Target, a phage tail assembly chaperone (TAC) from Bacillota: MRYTEFKVGEREFKLRLGAGEIVNLEKKLGKNPLDILMNVEKGELPKIGDTLTILHAAMQKFHHGMTMEKVYQLYDEYVDEGNTYTDLIPVILEVFKVSGFFKEAQIEGK

Starting design, a 74-residue minibinder: SEVDHQMYIAGLYALERLGVPEKDAEAIMKAYESGKSIEEILRMVEKKPKVNLKYVRIVLEVVELIKQMLEAEQ

Predicted structure:
């Protein structure tokens, strides 16, 4: 099974969106996949709340006890390490790539 | 095409919102539209002190993924 890795401090998490999580995300966010990545009309990258919701969804396959509250705590640790919200966007892009949102050649372009 | 124009405008706005100077944002998106790779574009602007390379990479990667998803629907 394809996955990507996400590190916070000494902890490493495996990220993958399954089909059920994709459907659930579309319901939770009220957005299609294109709008999740960017508001194309305004050139706006995803909001932090949507980004963390995607991160949480991507953790479910490999990390059973991961709640939204724990994801918020991980984000606080991530920021304490000197990262910013925008650093999560490449992580989310890699999740979309490994979860089958586009054809093979694009994965190599990163 | 309409997708190419849409991605040009979206990318331009996103770069400017992240603080990339308008002139540099235009040069970046023109290079992208002309078919230059993300790595080529980053090299083009790597010595410009007001251009944050991390933000340029993020925007171009998002634009590229959205463009591919839009074209796959057609």
């Amino acid at each position: 099974m394809r996955y990507t890795e996400f590190k916070v401090g000494e902890r490493e998490f495996k990220l993958r969106l399954g089909a059920g999580e994709i459907v659930n995300l579309e319901k939770k966010l009220g957005k299609n996949p294109l709008d999740i990545l960017m508001n194309v009309e305004k050139g706006e990258l995803p909001k932090i709340g949507d980004t963390l919701t995607i991160l949480h969804a991507a953790m479910q396959k490999f990390h059973h006890g991961m709640t939204m509250e724990k994801v918020y705590q991980l984000y606080d640790e991530y920021v304490d390490e000197g990262n910013t919200y925008t650093d999560l966007i490449p992580v989310i892009l890699e999740v979309f790539k490994v979860s089958g949102f586009f054809k093979e050649a694009q994965i190599e372009g990163k | 095409s309409e997708v190419d124009h849409q991605m040009y405008i979206a990318g331009l706005y996103a770069l400017e919102r992240l603080g990339v100077p308008e002139k540099d944002a235009e040069a970046i998106m023109k290079a992208y539209e002309s078919g230059k790779s993300i790595e080529e574009i980053l090299r083009m602007v790597e010595k410009k002190p007001k251009v944050n390379l991390k933000y340029v990479r993020i925007v171009l990667e998002v634009v590229e993924l959205i463009k591919q998803m839009l074209e796959a629907e057609q």

The site spans two helical stretches of the target, around Leu37 and Leu93, and a loop containing Gly43, Glu44 and Leu45. The binder lays helix 4 against the largely hydrophobic helical surface, with helix 1 beside the loop. All structures and binding effects here are computed, not measured.

Each variant makes one edit to the working design, the best binder so far, and only improvements are carried forward.

## Variant 1: p.Arg17Leu

What happens when leucine replaces Arg17 in binder helix 1?

Prediction: The variant is expected to be a much weaker binder. Arginine hydrogen-bonds to the target's Lys42 backbone and forms a salt bridge with its Glu44. Leucine can do neither, which may explain why no reliable binding arrangement emerges.

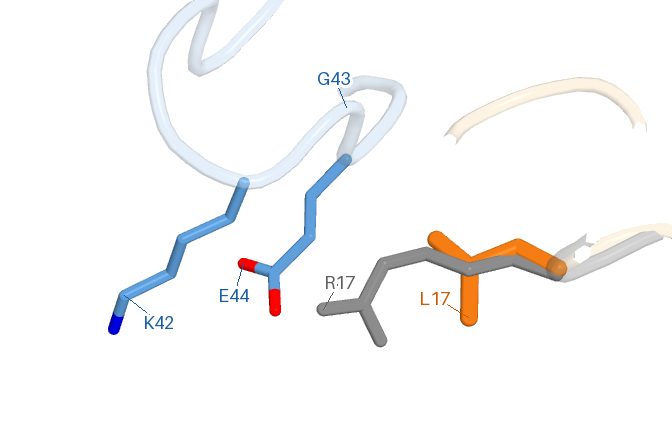
The p.Arg17Leu variant overlaid on the earlier pose, with the old side chain gray, the new one orange and target Lys42, Gly43 and Glu44 blue. In every panel, a dashed line is a polar contact in that particular model; some don't hold up in repeat predictions, and the text doesn't count them.

## Variant 2: p.Lys54Ile

How does isoleucine compare with lysine at position 54, in helix 4?

Prediction: The edit is predicted to be harmless, but brings no gain and is not kept. A salt bridge to target Asp87 gives way to contact with target Thr86. The binder also shifts, and its new contacts may offset those lost.

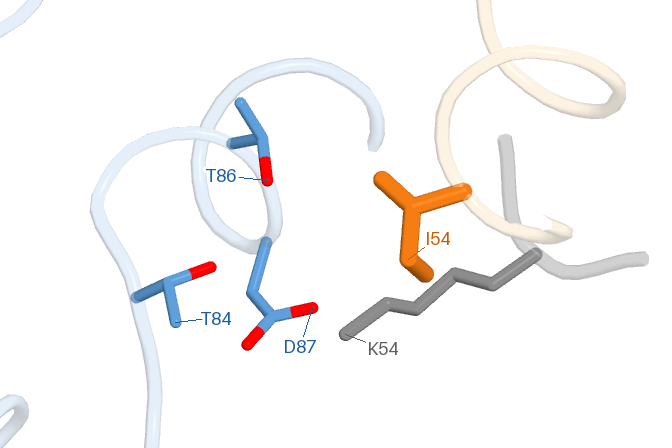
The p.Lys54Ile edit beside target Thr84, Thr86 and Asp87.

## Variant 3: p.Glu61Asp

What if Glu61, in helix 4, keeps its charge but loses a carbon?

Prediction: This variant underperforms in silico. Glutamate only grazes target Leu93, yet aspartate leaves the binder's placement uncertain. That faint contact explains little; aspartate's lower helix propensity may contribute.

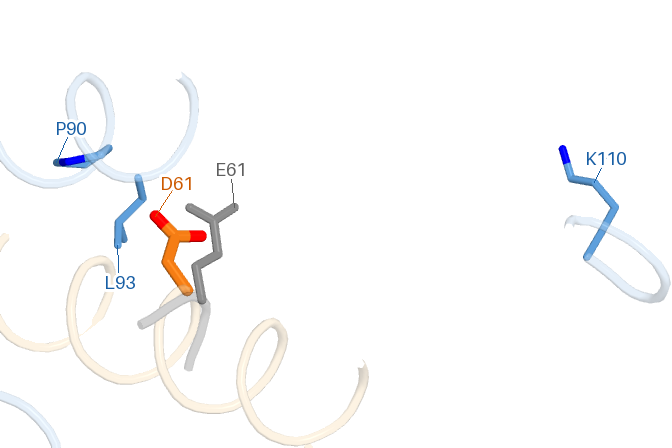
The p.Glu61Asp edit with target Pro90, Leu93 and Lys110.

## Variant 4: p.Tyr13Leu

What does trading the Tyr13 ring for leucine do in helix 1?

Prediction: The design is predicted to bind more weakly. Tyrosine rests against target Lys42, whereas leucine merely brushes target Glu41 and Gly43. The broad ring probably offers lysine's long side chain a better surface.

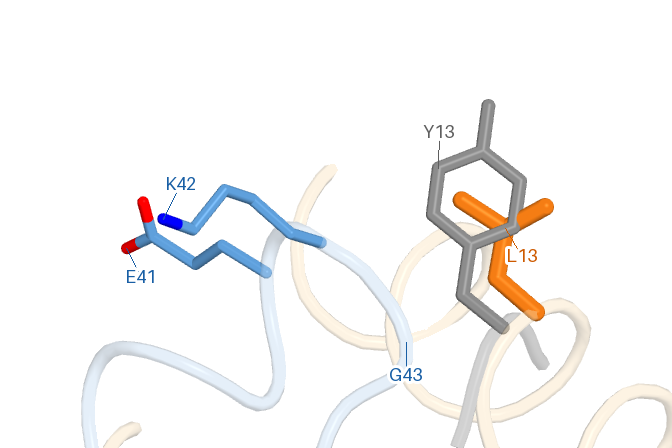
The p.Tyr13Leu edit near target Glu41, Lys42 and Gly43.

## Variant 5: p.Ala10Ile

How does the binder respond when Ala10, in helix 1, grows to isoleucine?

Prediction: A weaker binder is expected. Alanine sits against target Val40, and with isoleucine the complex cannot be modelled reliably. A branched side chain may need more room than this spot allows.

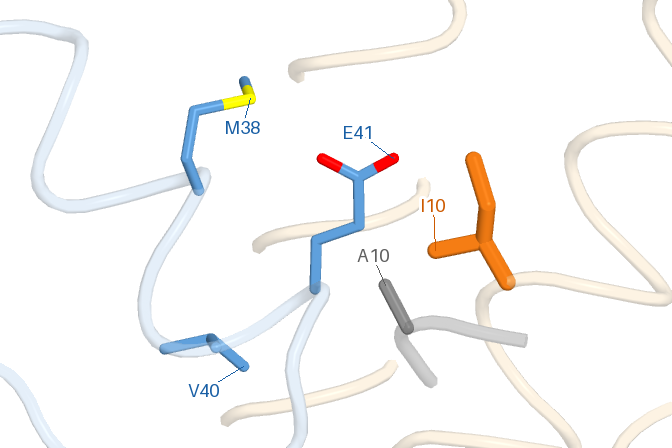
The p.Ala10Ile edit with target Met38, Val40 and Glu41.

## Variant 6: p.Val62Phe

What follows from putting an aromatic ring at position 62 of helix 4?

Prediction: The edit is predicted to be very harmful. Valine nestles among target Leu37, Met38, Leu45 and Leu93. Phenylalanine yields no dependable fit, suggesting that it overfills this hydrophobic hollow.

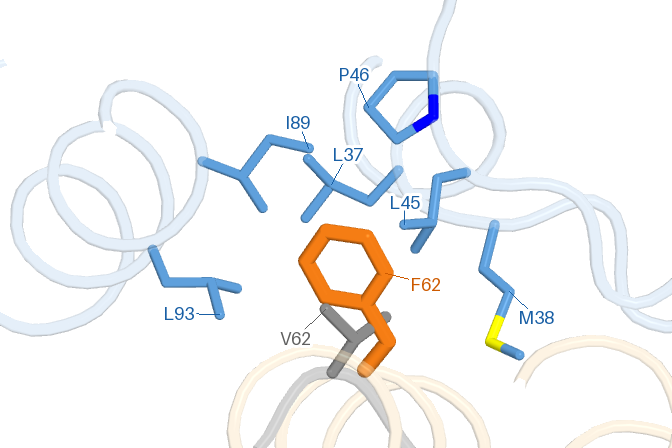
The p.Val62Phe edit among target Leu37, Met38, Leu45 and Leu93.

## Variant 7: p.Leu18Phe

What follows from the same ring at position 18 of helix 1?

Prediction: The variant is predicted to bind more tightly. Leucine scarcely reaches target Leu45, while phenylalanine lies along target Gly43, Glu44 and Leu45, and this fuller coverage plausibly accounts for the gain. The binder shifts too: its Ala10 moves from target Val40 to Glu41, and its Ile58 picks up target Val40. Phe18 joins the working design.

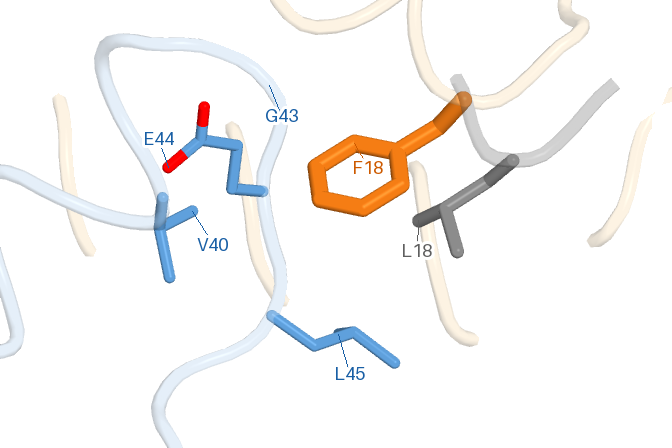
The p.Leu18Phe edit beside target Val40, Gly43, Glu44 and Leu45.

## Variant 8: p.Arg57Glu

What does reversing the charge of Arg57, in helix 4, do?

Prediction: Binding is predicted to be weaker. Neither residue touches the target consistently, so direct contacts do not explain this. The binder does shift, with its Arg17 and Phe18 losing target Gly43, which suggests an indirect effect.

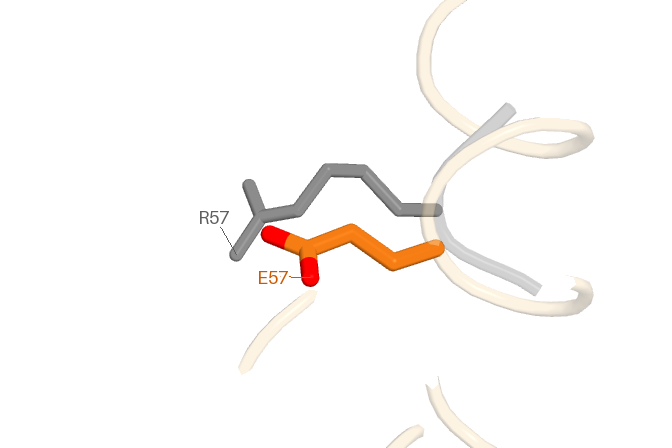
The p.Arg57Glu edit, with no target residue near enough to draw.

## Variant 9: p.Ile58Ala

How does the design fare with Ile58, in helix 4, trimmed to alanine?

Prediction: It underperforms by a wide margin in silico. Isoleucine bridges both target helical stretches, touching Val40 on one and Thr86, Ile89 and Pro90 on the other. A methyl group probably cannot span them, and no convincing complex remains.

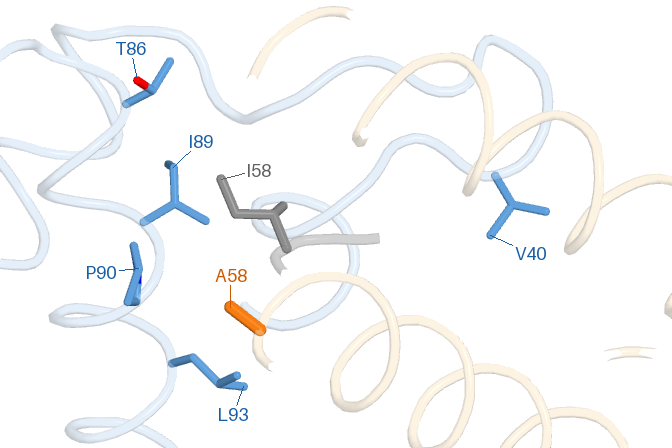
The p.Ile58Ala edit among target Val40, Thr86, Ile89 and Pro90.

## Variant 10: p.Glu61Tyr

What if the binder's Glu61 becomes a neutral aromatic?

Prediction: Tyrosine is predicted to be harmful. Both side chains lean on target Leu93, so the extra bulk adds no partner, though the contacts leave the decline unexplained.

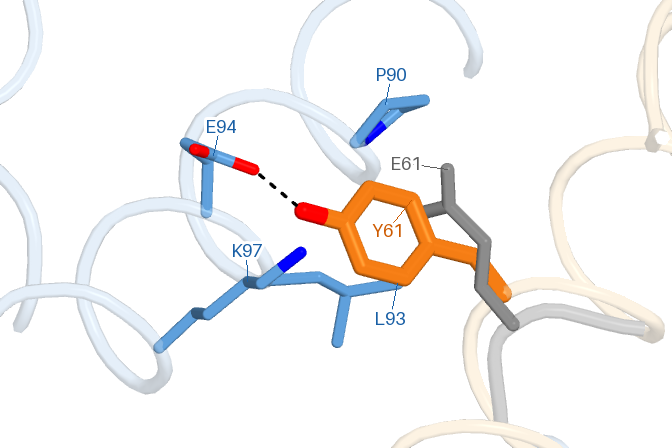
The p.Glu61Tyr edit facing target Pro90, Leu93, Glu94 and Lys97.

## Variant 11: p.Ala14Arg

How does a long, positive side chain fare at position 14 of helix 1?

Prediction: A far weaker binder is expected. Alanine lightly touches target Val40, Glu41 and Gly43. Arginine could in principle pair with that glutamate, but the binder finds no clear placement, perhaps for lack of space.

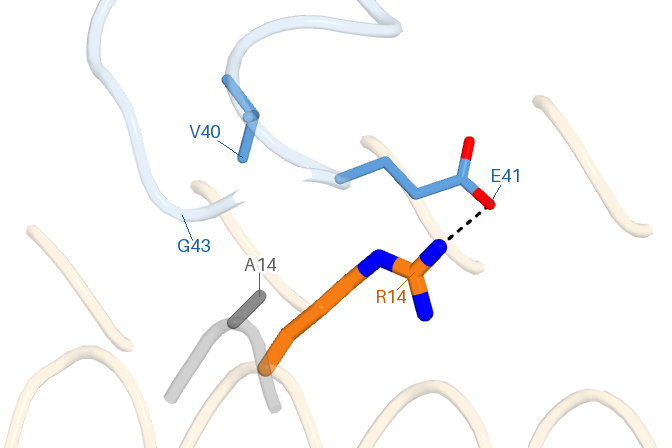
The p.Ala14Arg edit near target Val40, Glu41 and Gly43.

## Variant 12: p.Ala14Asp

And how does a short, negative one fare there?

Prediction: Aspartate is also predicted to be very harmful. Alanine's light contacts give way to an uncertain arrangement. Repulsion from target Glu41 is possible, but with both charges faring badly, crowding or charge burial is the simpler inference.

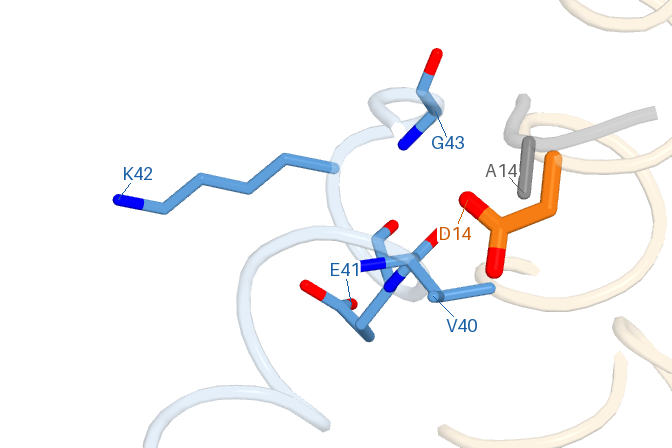
The p.Ala14Asp edit with target Val40, Glu41, Lys42 and Gly43.

## Variant 13: p.Arg17Met

What happens when flexible, uncharged methionine replaces binder Arg17?

Prediction: The variant is predicted to bind much more weakly. In the working design, arginine lies against target Gly43; methionine, like leucine earlier, gives no trustworthy complex. Together they suggest that arginine's charged, hydrogen-bonding tip matters near this loop.

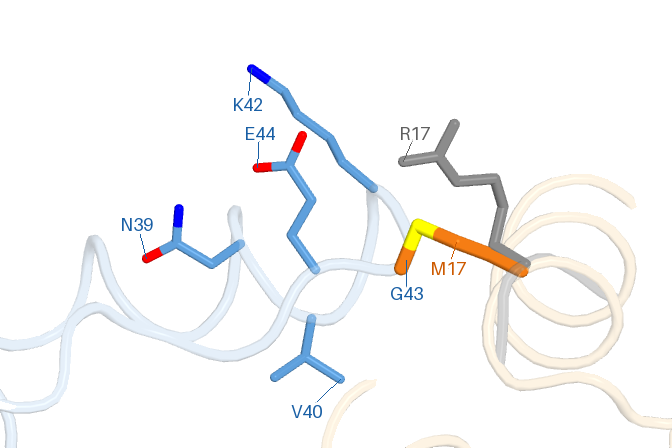
The p.Arg17Met variant overlaid on the earlier pose, near target Lys42, Gly43 and Glu44.

## Variant 14: p.Glu61Pro

What does proline do in place of binder Glu61?

Prediction: The design underperforms in silico. Proline keeps the contact with target Leu93, but nearby contacts rearrange, and binder Leu65 and Ile66 both lose target Leu37. Lacking a backbone hydrogen-bond donor, proline may distort helix 4.

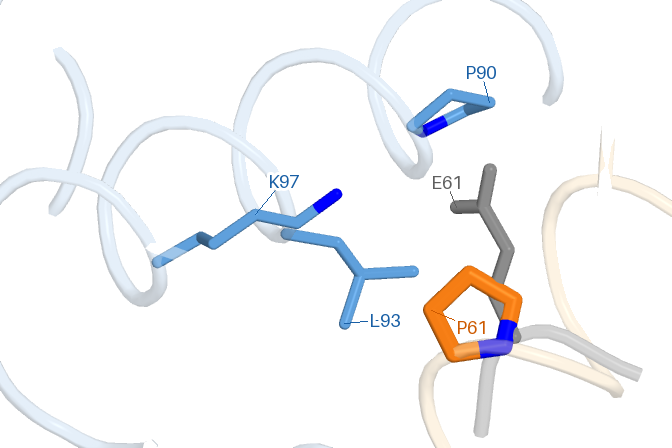
The p.Glu61Pro edit beside target Pro90, Leu93 and Lys97.

## Variant 15: p.Ala14Tyr

How does an uncharged ring compare with binder Ala14?

Prediction: Much weaker binding is expected. Where alanine skims target Val40, Glu41 and Gly43, tyrosine leaves the fit unresolved. Three chemically different replacements now point to size as the likely constraint.

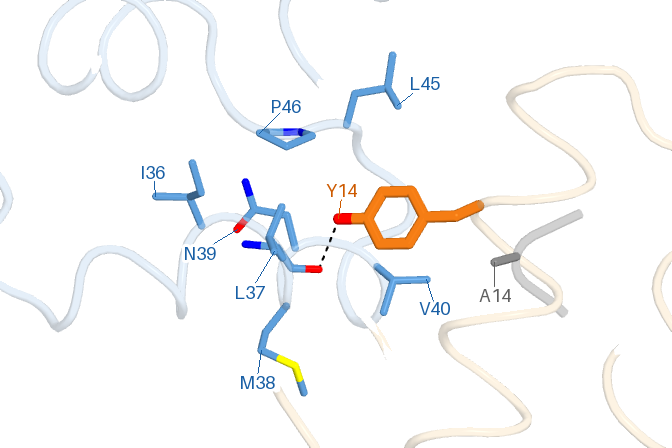
The p.Ala14Tyr edit with target Leu37, Met38, Val40 and Leu45.

## Variant 16: p.Glu61Met

What if binder Glu61 becomes methionine?

Prediction: This variant is expected to be a stronger binder. Methionine retains target Leu93 and adds target Pro90, which binder Arg57 now also reaches; binder Ala14 settles against target Glu41. A flexible, helix-friendly, nonpolar chain seems to suit this patch better than an acid or a ring. Met61 is carried forward alongside Phe18.

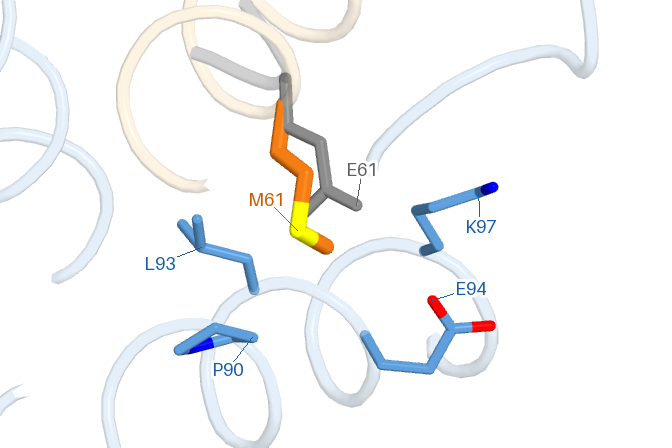
The p.Glu61Met edit facing target Pro90, Leu93, Glu94 and Lys97.

## Variant 17: p.Met61Asp

How does aspartate compare with the binder's new Met61?

Prediction: It underperforms severely in silico. Aspartate forms a salt bridge with target Lys97 but gives up target Pro90 and Leu93, while binder Lys54 loses its hydrogen bond to target Thr84. The charge pair apparently cannot repay those losses.

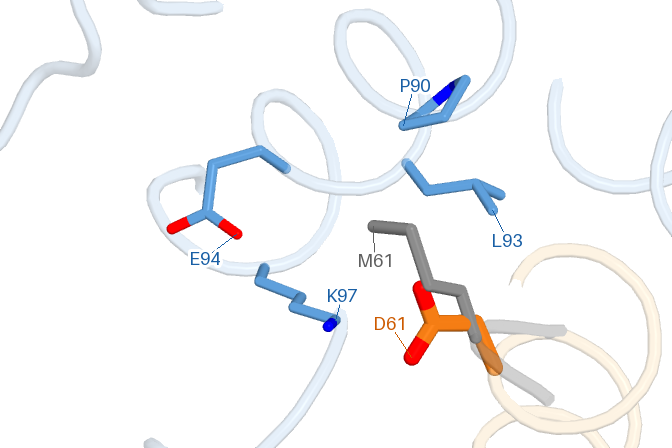
The p.Met61Asp edit near target Pro90, Leu93, Glu94 and Lys97.

## Variant 18: p.Val62Thr

What happens when binder Val62 swaps a methyl for a hydroxyl?

Prediction: The edit is predicted to be helpful. Threonine keeps valine's contacts with target Leu37 and Val40 but drops Leu93. Its similar size probably fits where phenylalanine does not, although no new contact explains the gain. Thr62 enters the working design.

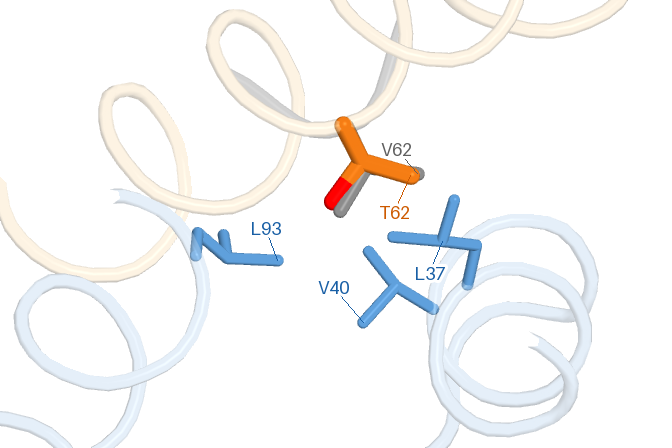
The p.Val62Thr edit among target Leu37, Val40 and Leu93.

## Variant 19: p.Leu65Gly

What does removing the Leu65 side chain from helix 4 do?

Prediction: The variant is predicted to bind more weakly. Leucine reaches target Leu37, Leu93, Lys97 and Phe102, whereas glycine only grazes the last. Lost hydrophobic contact and a more flexible helix may both contribute.

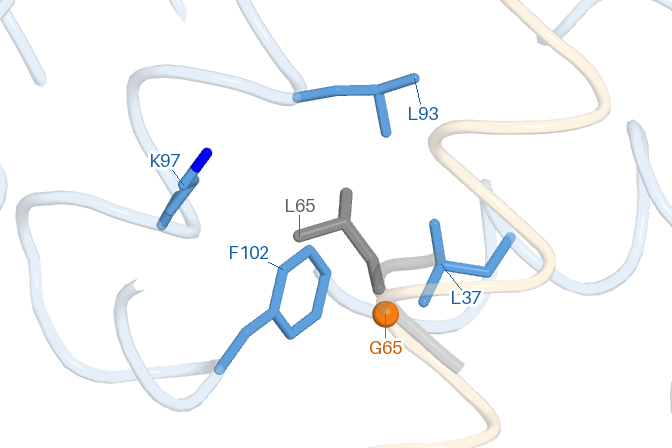
The p.Leu65Gly edit with target Leu37, Leu93, Lys97 and Phe102.

## What does this target want from a binder?

The best design combines p.Leu18Phe, p.Glu61Met and p.Val62Thr, and is predicted to bind far more tightly than the starting design.

Final design: SEVDHQMYIAGLYALERFGVPEKDAEAIMKAYESGKSIEEILRMVEKKPKVNLKYVRIVLMTVELIKQMLEAEQ

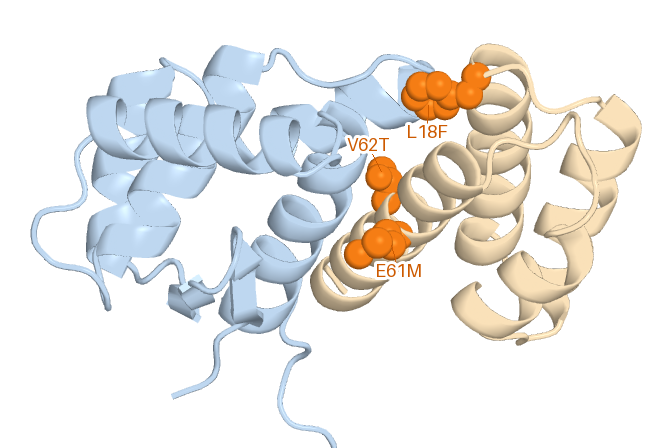
The final complex, with the target pale blue, the binder pale orange and the side chains that differ from the start as orange spheres.

Along binder helix 4, the predictions favor substantial nonpolar side chains: Ile58 bridging the target's helices, Met61 over target Pro90 and Leu93, and Leu65 reaching target Leu37 and Phe102. Binder position 62 does best with a compact residue, threonine among those tried. Arginine is preferred to glutamate at 57, while 54 accepts lysine or isoleucine.

Along helix 1, they favor small alanines at 10 and 14, aromatic Tyr13 against target Lys42, and aromatic Phe18 across the target loop. Binder Arg17 supplies a polar link, hydrogen-bonding to the target's Lys42 backbone in the final model.

The predictions argue against adding bulk at binder positions 10, 14 and 62, making 17 nonpolar, cutting back 58 or 65, and placing aspartate, proline or tyrosine at 61.